The binder covered a patch of a DUF4160 domain-containing protein from Pseudomonadota where a loop, a short strand and a helical stretch lay side by side.

Target sequence: MPSVSRINGLRVVIYPNDHKLAHVHVIGSGREASFYLNCPEGPPESRESKGFRAHELNPLVEKLMASLDEMCRSWRKIHGSFN

The binder was a nanobody of 126 residues, with this starting sequence: QVQLVESGGGLVQAGGSLRLSCAASGRHVSKYTLGWYRQAPGKQRELVAAINHKDSTVYGDFVKGRFTISRGNAKNTVYLQMNSLSVEDTAVYYCAASLLYNDADPWYNLDIINYWGQGTQVTVSS

The predicted pose of the binder on its target:
Amino acid sequence: MPSVSRINGLRVVIYPNDHKLAHVHVIGSGREASFYLNCPEGPPESRESKGFRAHELNPLVEKLMASLDEMCRSWRKIHGSFN
Amino acid sequence: QVQLVESGGGLVQAGGSLRLSCAASGRHVSKYTLGWYRQAPGKQRELVAAINHKDSTVYGDFVKGRFTISRGNAKNTVYLQMNSLSVEDTAVYYCAASLLYNDADPWYNLDIINYWGQGTQVTVSS
């Protein structure tokens, strides 16, 4: 499973077989959340979440926004486009 | 990090108007949803209005067309025009910023707010 980054000790993952709108999964400690990146401009937005409270998602979205260019490039490298 | 500074609060007679301003500064401020919440003594903080990065707006039910939120051209300032004020509008008004946007979630969940301002007092006298 290709990890493209880490934020707050959690893995940021882009799945190669997913052909939906550009998004990432943030995974760790038995928890998982996914976020649409809204490439190239953002902002990232919550897609699905399991095990995270709302206040725990806030810093994740901020870190994704801060590294949005990297995340969007990784998605495009894997999937060829943002759509 | 984002910093929020409110201004424009004060004392006003019932039926009067006030205009609140919030200046936001920090990285990526134009991507945040900015909004206003209020808290009266002994009550929970509640949504007044919010405006996202695409200028889409939402209002609390009690607003009933009396207040209008707007965002400056540079996206780093938000305004709240409050008309037809009544005593029930007396509260501390807080500017808020959230990057965690979800159209399906009610804006009543305060845990989605990344940053709060210090608040500005609005007092409506009868």
């Amino acid at each position: 499973m290709p990890s493209v980054s880490r934020i707050n000790g959690l893995r940021v993952v882009i799945y190669p077989n997913d052909h939906k709108l550009a998004h990432v999964h943030v995974i760790g400690s038995g928890r998982e959340a996914s976020f649409y990146l809204n490439c190239p401009e953002g902002p990232p937005e919550s897609r699905e979440s399991k095990g995270f409270r709302a206040h725990e998602l806030n810093p994740l979205v901020e870190k994704l926004m801060a590294s949005l260019d990297e995340m969007c490039r990784s998605w495009r490298k894997i999937h060829g486009s943002f759509n | 990090q984002v910093q929020l500074v409110e201004s424009g609060g004060g004392l006003v007679q019932a039926g009067g108007s006030l205009r609140l301003s919030c200046a936001a500064s920090g990285r990526h401020v134009s991507k945040y949803t900015l909004g206003w919440y209020r808290q009266a003594p002994g009550k929970q903080r509640e949504l007044v209005a919010a405006i996202n990065h695409k200028d889409s707006t939402v209002y609390g039910d009690f607003v009933k067309g009396r207040f209008t939120i707007s965002r400056g051209n540079a996206k780093n300032t938000v305004y709240l025009q409050m008309n037809s004020l009544s005593v029930e509008d007396t509260a501390v008004y807080y500017c808020a910023a959230s990057l965690l946007y979800n159209d399906a979630d009610p804006w009543y969940n305060l845990d989605i707010i990344n940053y709060w301002g210090q608040g500005t007092q609005v007092t409506v006298s009868s």

The target's loop contributed E41, G42, P43 and P44, its strand E45 and S46, and its helical stretch A54, H55, L57, N58, V61, E62, M65 and A66. Numbering is sequential along each chain and follows no antibody scheme. All structures and binding effects described here were computed, and none was measured. Each variant was made from, and compared with, the best design so far, called the parent.

## Variant 1: D103R

The binder's D103, in CDR3, had no lasting contact with the target. In short, D103R was predicted to improve binding, and the variant became the parent. The arginine found no stable partner either, so contacts did not explain the gain. Exchanging a negative charge for a positive one may have suited a patch rich in glutamates.

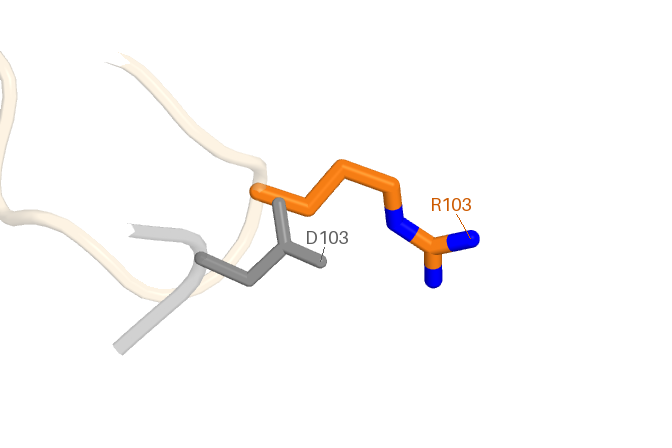
D103R, with the old side chain gray and the new one orange; target residues, blue in other close-ups, were too distant to draw. Here and below, any dashes link polar atoms that lie close in one sampled model; the text goes by what most predictions agree on, which may be fewer bonds.

## Variant 2: H53W+L99M

H53, in the binder's CDR2, rested on target P43, while L99 in CDR3 lay against target V61, E62 and M65. Following H53W+L99M, the binder was predicted to bind more tightly, and both edits were kept. W53 stayed on P43, and M99 touched P43, V61 and M65. Binder Y32 also settled against target E62, and binder Y101 against target S46. A broader ring and a flexible methionine may have covered the nonpolar surface better, though neither edit could be credited alone.

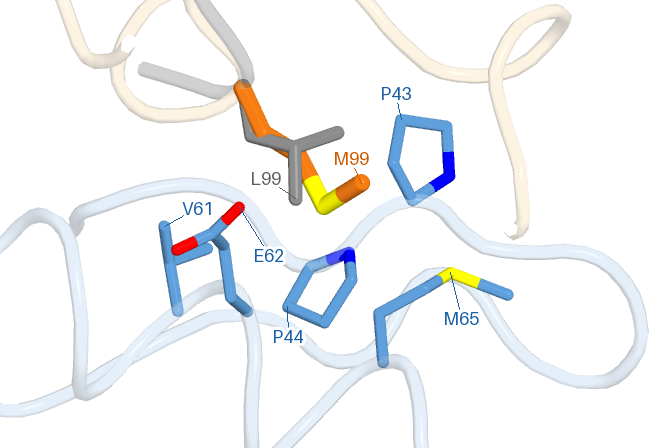
L99M with target P43, P44, V61, E62 and M65.

## Variant 3: L100S+I112V

Binder L100 sat against target A54, L57 and V61, whereas I112 only grazed A54 and N58. Carrying L100S+I112V, the modelled complex appeared less stable than the parent's, and the edits were dropped. S100 merely brushed target P44, E45, N58 and V61, and the V112 backbone hydrogen-bonded to N58. Lost nonpolar contact at position 100 was a plausible cause, although this variant did not separate the edits.

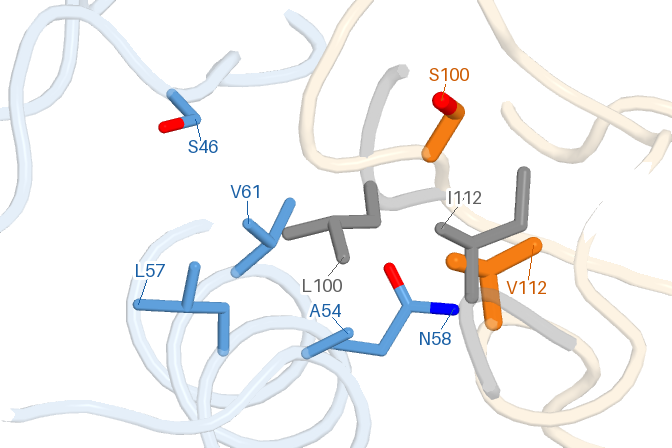
L100S+I112V with target S46, A54, L57, N58 and V61.

## Variant 4: R103Y+Y115N

In the current parent, R103 formed a salt bridge with target E45, and Y115 leaned on target E62 and hydrogen-bonded to it. For this binder, R103Y+Y115N was predicted to hinder binding, so the parent stood. Neither new residue held a contact, and binder L100 and Y101 lost touch with target A54 and S46, respectively. Leaving either glutamate without that partner could have accounted for the decline.

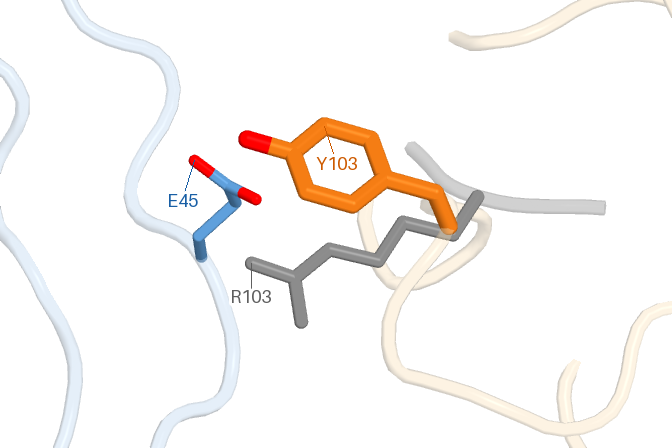
R103Y with target E45.

## Variant 5: L100D

L100D put a carboxylate where the binder's leucine had met target A54, L57 and V61. The computed verdict was strongly detrimental, and the leucine stayed. D100 hydrogen-bonded to target S46, including its backbone, and touched V61, while binder Y101 lost S46. The new bonds probably could not repay the cost of placing a charge against nonpolar residues on an already acidic surface.

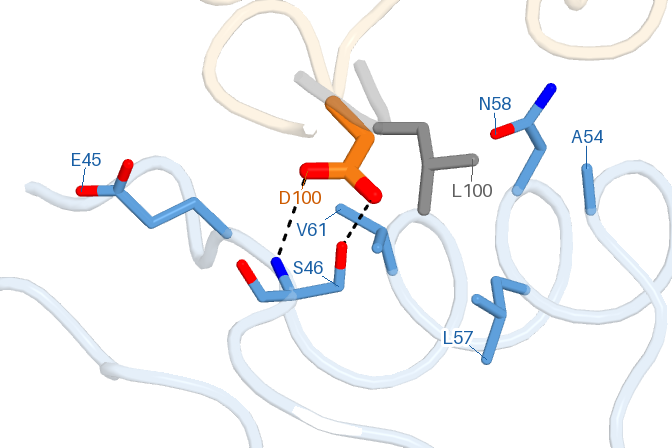
L100D with target E45, S46, A54, L57, N58 and V61.

## Variant 6: Y32D+Y115R

The binder's Y32, in CDR1, and Y115, in CDR3, each lay against target E62 and hydrogen-bonded to it. Put briefly, Y32D+Y115R meant far worse predicted binding, and the pair was discarded. The binder could no longer be placed on the target with confidence, so new contacts could not be read. Removing both tyrosines, and bringing an acid near E62, may have undone an anchor.

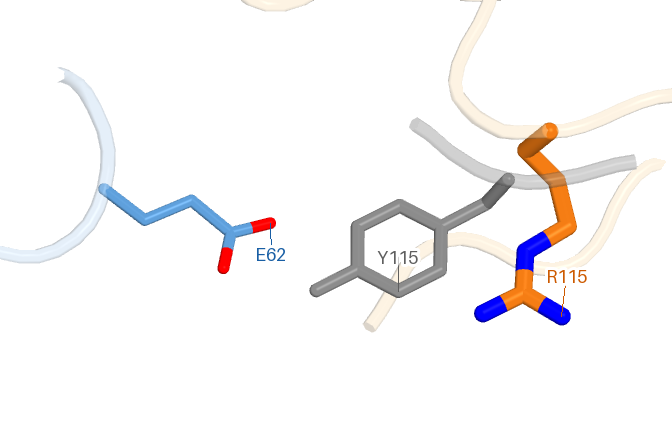
Y115R with target E62.

## Variant 7: L100V

L100V shortened the binder side chain that spanned target A54, L57 and V61. After this edit, the binder was expected to hold the target less tightly, and the parent was retained. Valine touched L57 and N58 but no longer rested on A54 or V61. Nonpolar character alone seemed insufficient here without the reach of leucine.

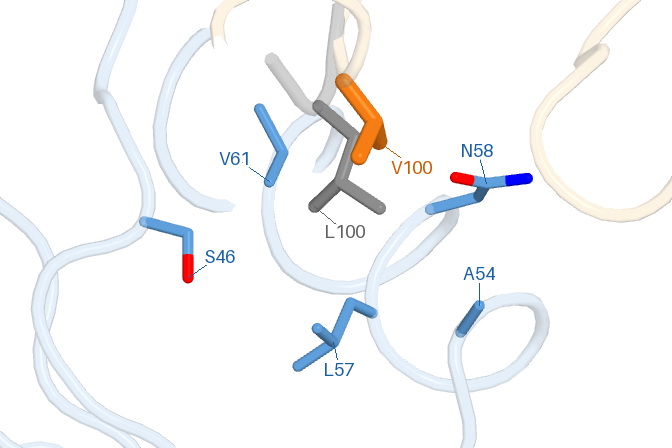
L100V with target S46, A54, L57, N58 and V61.

## Variant 8: Y32L

Y32L replaced the binder ring and hydroxyl that met target E62 with an aliphatic side chain. With Y32L, the computed complex appeared far less stable than the parent's, and the edit was rejected. No reliable bound arrangement emerged. Leucine cannot donate a side-chain hydrogen bond to a carboxylate, which offered one explanation, though the missing ring may also have mattered.

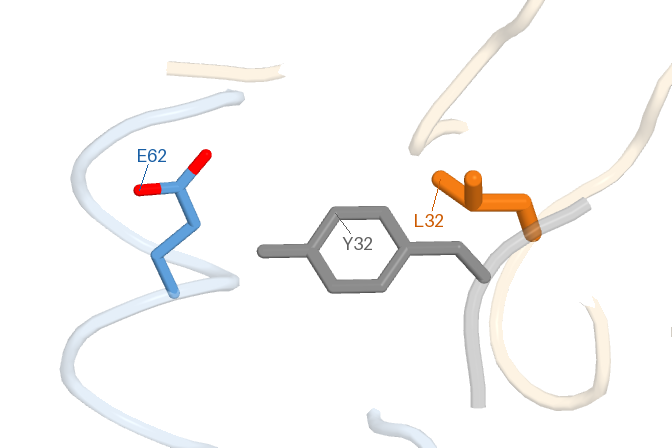
Y32L with target E62.

## Variant 9: N114A

N114, in the binder's CDR3, touched target N58 and hydrogen-bonded to E62. In this binder, N114A was predicted to help binding, and the variant became the parent. Alanine kept the N58 contact and gave up the bond. Binder Y101 shifted from target S46 to E45, and binder L100 lost target A54. With Y32 and Y115 already serving E62, the asparagine may have added more crowding or desolvation cost than its bond was worth.

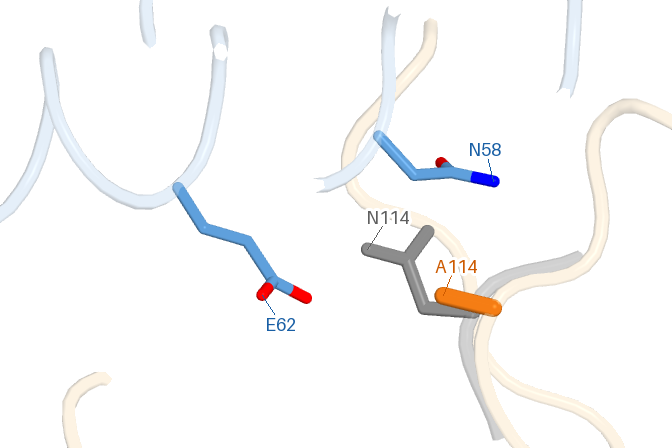
N114A with target N58 and E62.

## Variant 10: H28L+I112H

Binder H28, in CDR1, rested on target M65, and the backbone of binder I112 hydrogen-bonded to target N58. The predicted verdict on H28L+I112H was detrimental, and neither edit was kept. L28 only skimmed M65, while H112 preserved the backbone bond. Binder S98 gained a hydrogen bond to N58, and binder M99 reached target E62. Weaker contact with M65 was a possible cause, but this pair alone could not establish it.

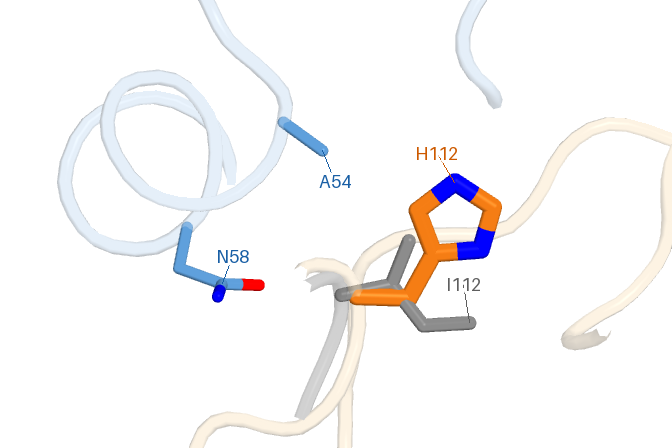
I112H with target A54 and N58.

## Variant 11: Y32N

Y32N put a small amide in place of the CDR1 tyrosine that touched and hydrogen-bonded to target E62. The short account of Y32N was much poorer predicted binding, and the tyrosine stayed. N32 made no persistent contact. Binder K31 lost its bond to the target's E41 backbone and its contact with M65, while binder M99 left target P43, touched E62 and bonded through its backbone to N58. Asparagine was probably too short to reach E62, and the loss seemed to unsettle nearby contacts.

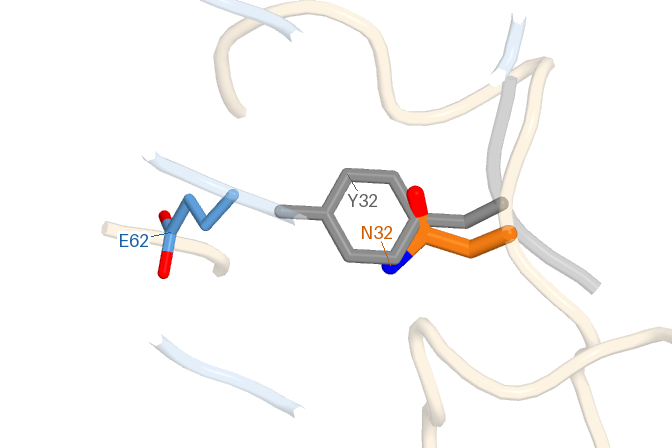
Y32N with target E62.

## Variant 12: Y115F

Y115F removed only the hydroxyl from a binder tyrosine that lay against target E62 and hydrogen-bonded to it. Following Y115F, the binder was predicted to bind far less tightly, so the parent stood. The phenylalanine ring still rested on E62, but the bond was gone. So large an effect from so small an edit suggested that this hydrogen bond was central to the interface.

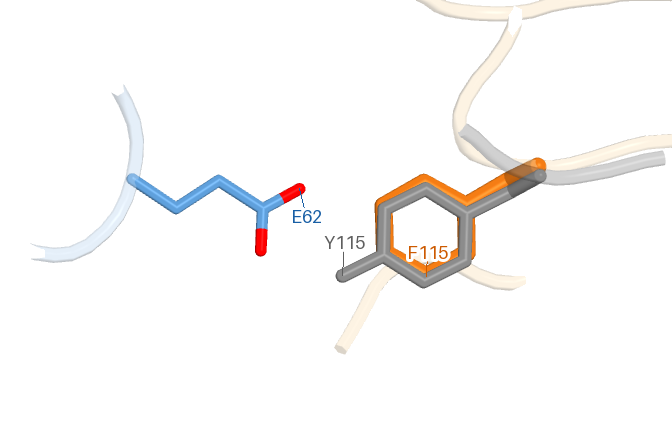
Y115F with target E62.

## Variant 13: A114T+Y115K

Binder A114 touched target N58, and its neighbour Y115 engaged target E62. Carrying A114T+Y115K, the modelled complex looked less stable than the parent's, and the edits were set aside. T114 made only glancing contact with N58 and E62, and K115 found no regular partner. Binder Y32 no longer lay against E62, although M99 gained that contact and L100 regained target A54. A positive charge apparently did not replace a well-placed tyrosine, but threonine may have shared the blame.

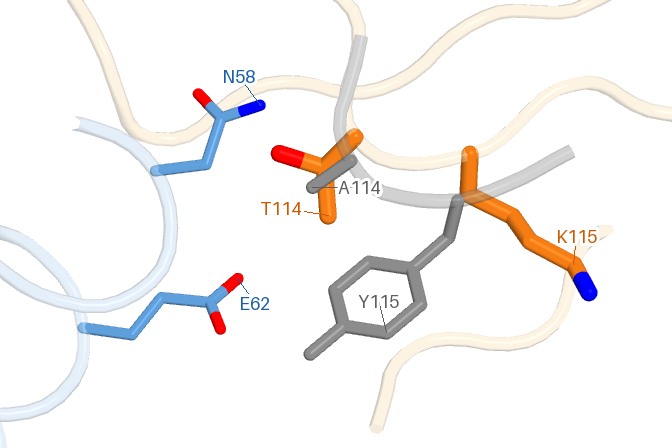
A114T+Y115K with target N58 and E62.

## Variant 14: I112V

I112V trimmed the binder residue whose backbone bonded to target N58. For this binder, the edit was computed to be binding-neutral, and it was not carried forward. Valine kept the bond, as was reasonable for a main-chain interaction. This pointed to L100S as the likely source of the loss in variant 3, although the parent had since changed.

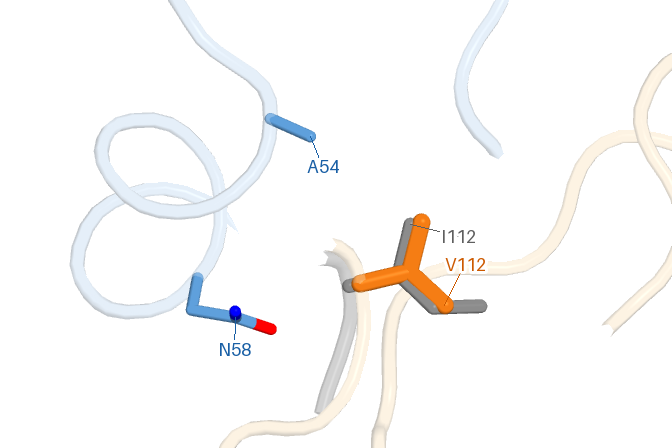
I112V with target A54 and N58.

## Variant 15: H28F

H28F exchanged the binder ring resting on target M65 for a larger, nonpolar one. The computed verdict was inconsequential, and histidine remained. F28 touched target M65 and A66, while binder Y101 lost target E45. Either flat ring seemed adequate to cover M65, and the extra reach brought no net gain.

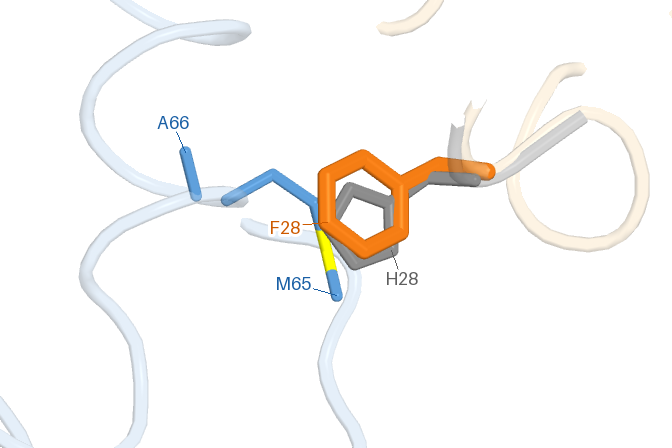
H28F with target M65 and A66.

## Variant 16: I112H

I112H, now alone, replaced the binder isoleucine whose backbone bonded to target N58. In short, predicted binding was about the same, and the parent was retained. H112 lay against target A54 and binder S98 bonded to N58, while binder D111 lost its backbone bond with target H55. These changes may have cancelled out, and the result implicated H28L in the decline of variant 10.

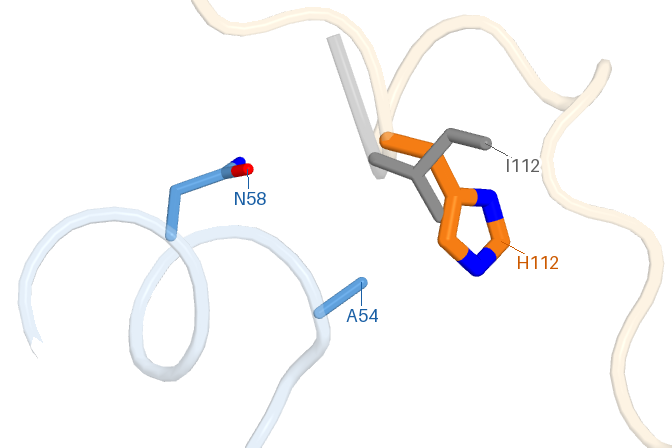
I112H with target A54 and N58.

## The final design and the target's preferences

The best design carried D103R+H53W+L99M+N114A. It was predicted to bind far better than the starting nanobody, with moderate confidence in the modelled interface.

Final sequence: QVQLVESGGGLVQAGGSLRLSCAASGRHVSKYTLGWYRQAPGKQRELVAAINWKDSTVYGDFVKGRFTISRGNAKNTVYLQMNSLSVEDTAVYYCAASMLYNRADPWYNLDIIAYWGQGTQVTVSS

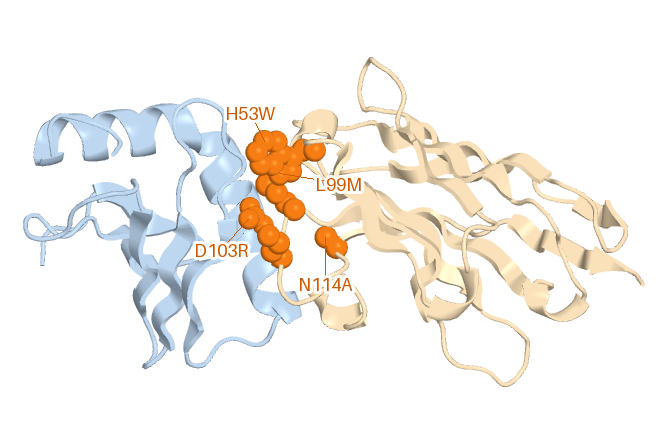
The final complex, with the target pale blue, the binder pale orange and side chains that differed from the start as orange spheres.

Above all, the predictions favored tyrosines at binder positions 32 and 115, hydrogen-bonded to target E62. Beside them they favored nonpolar cover: leucine at 100 against target L57, N58 and V61, tryptophan at 53 and methionine at 99, tested only together, over P43, V61 and M65, and a ring at 28 on M65. Alanine was preferred to asparagine at binder position 114, and arginine to aspartate at 103. Binder K31, D111 and I112 added hydrogen bonds involving backbone atoms, and position 112 tolerated valine or histidine.

The predictions argued against replacing either tyrosine, even with phenylalanine at 115, and against a shorter, polar or especially an acidic side chain at 100. They also gave no reason to pursue hydrogen bonds for their own sake, since aspartate at 100 added bonds and fared far worse, while alanine at 114 gave one up and fared better.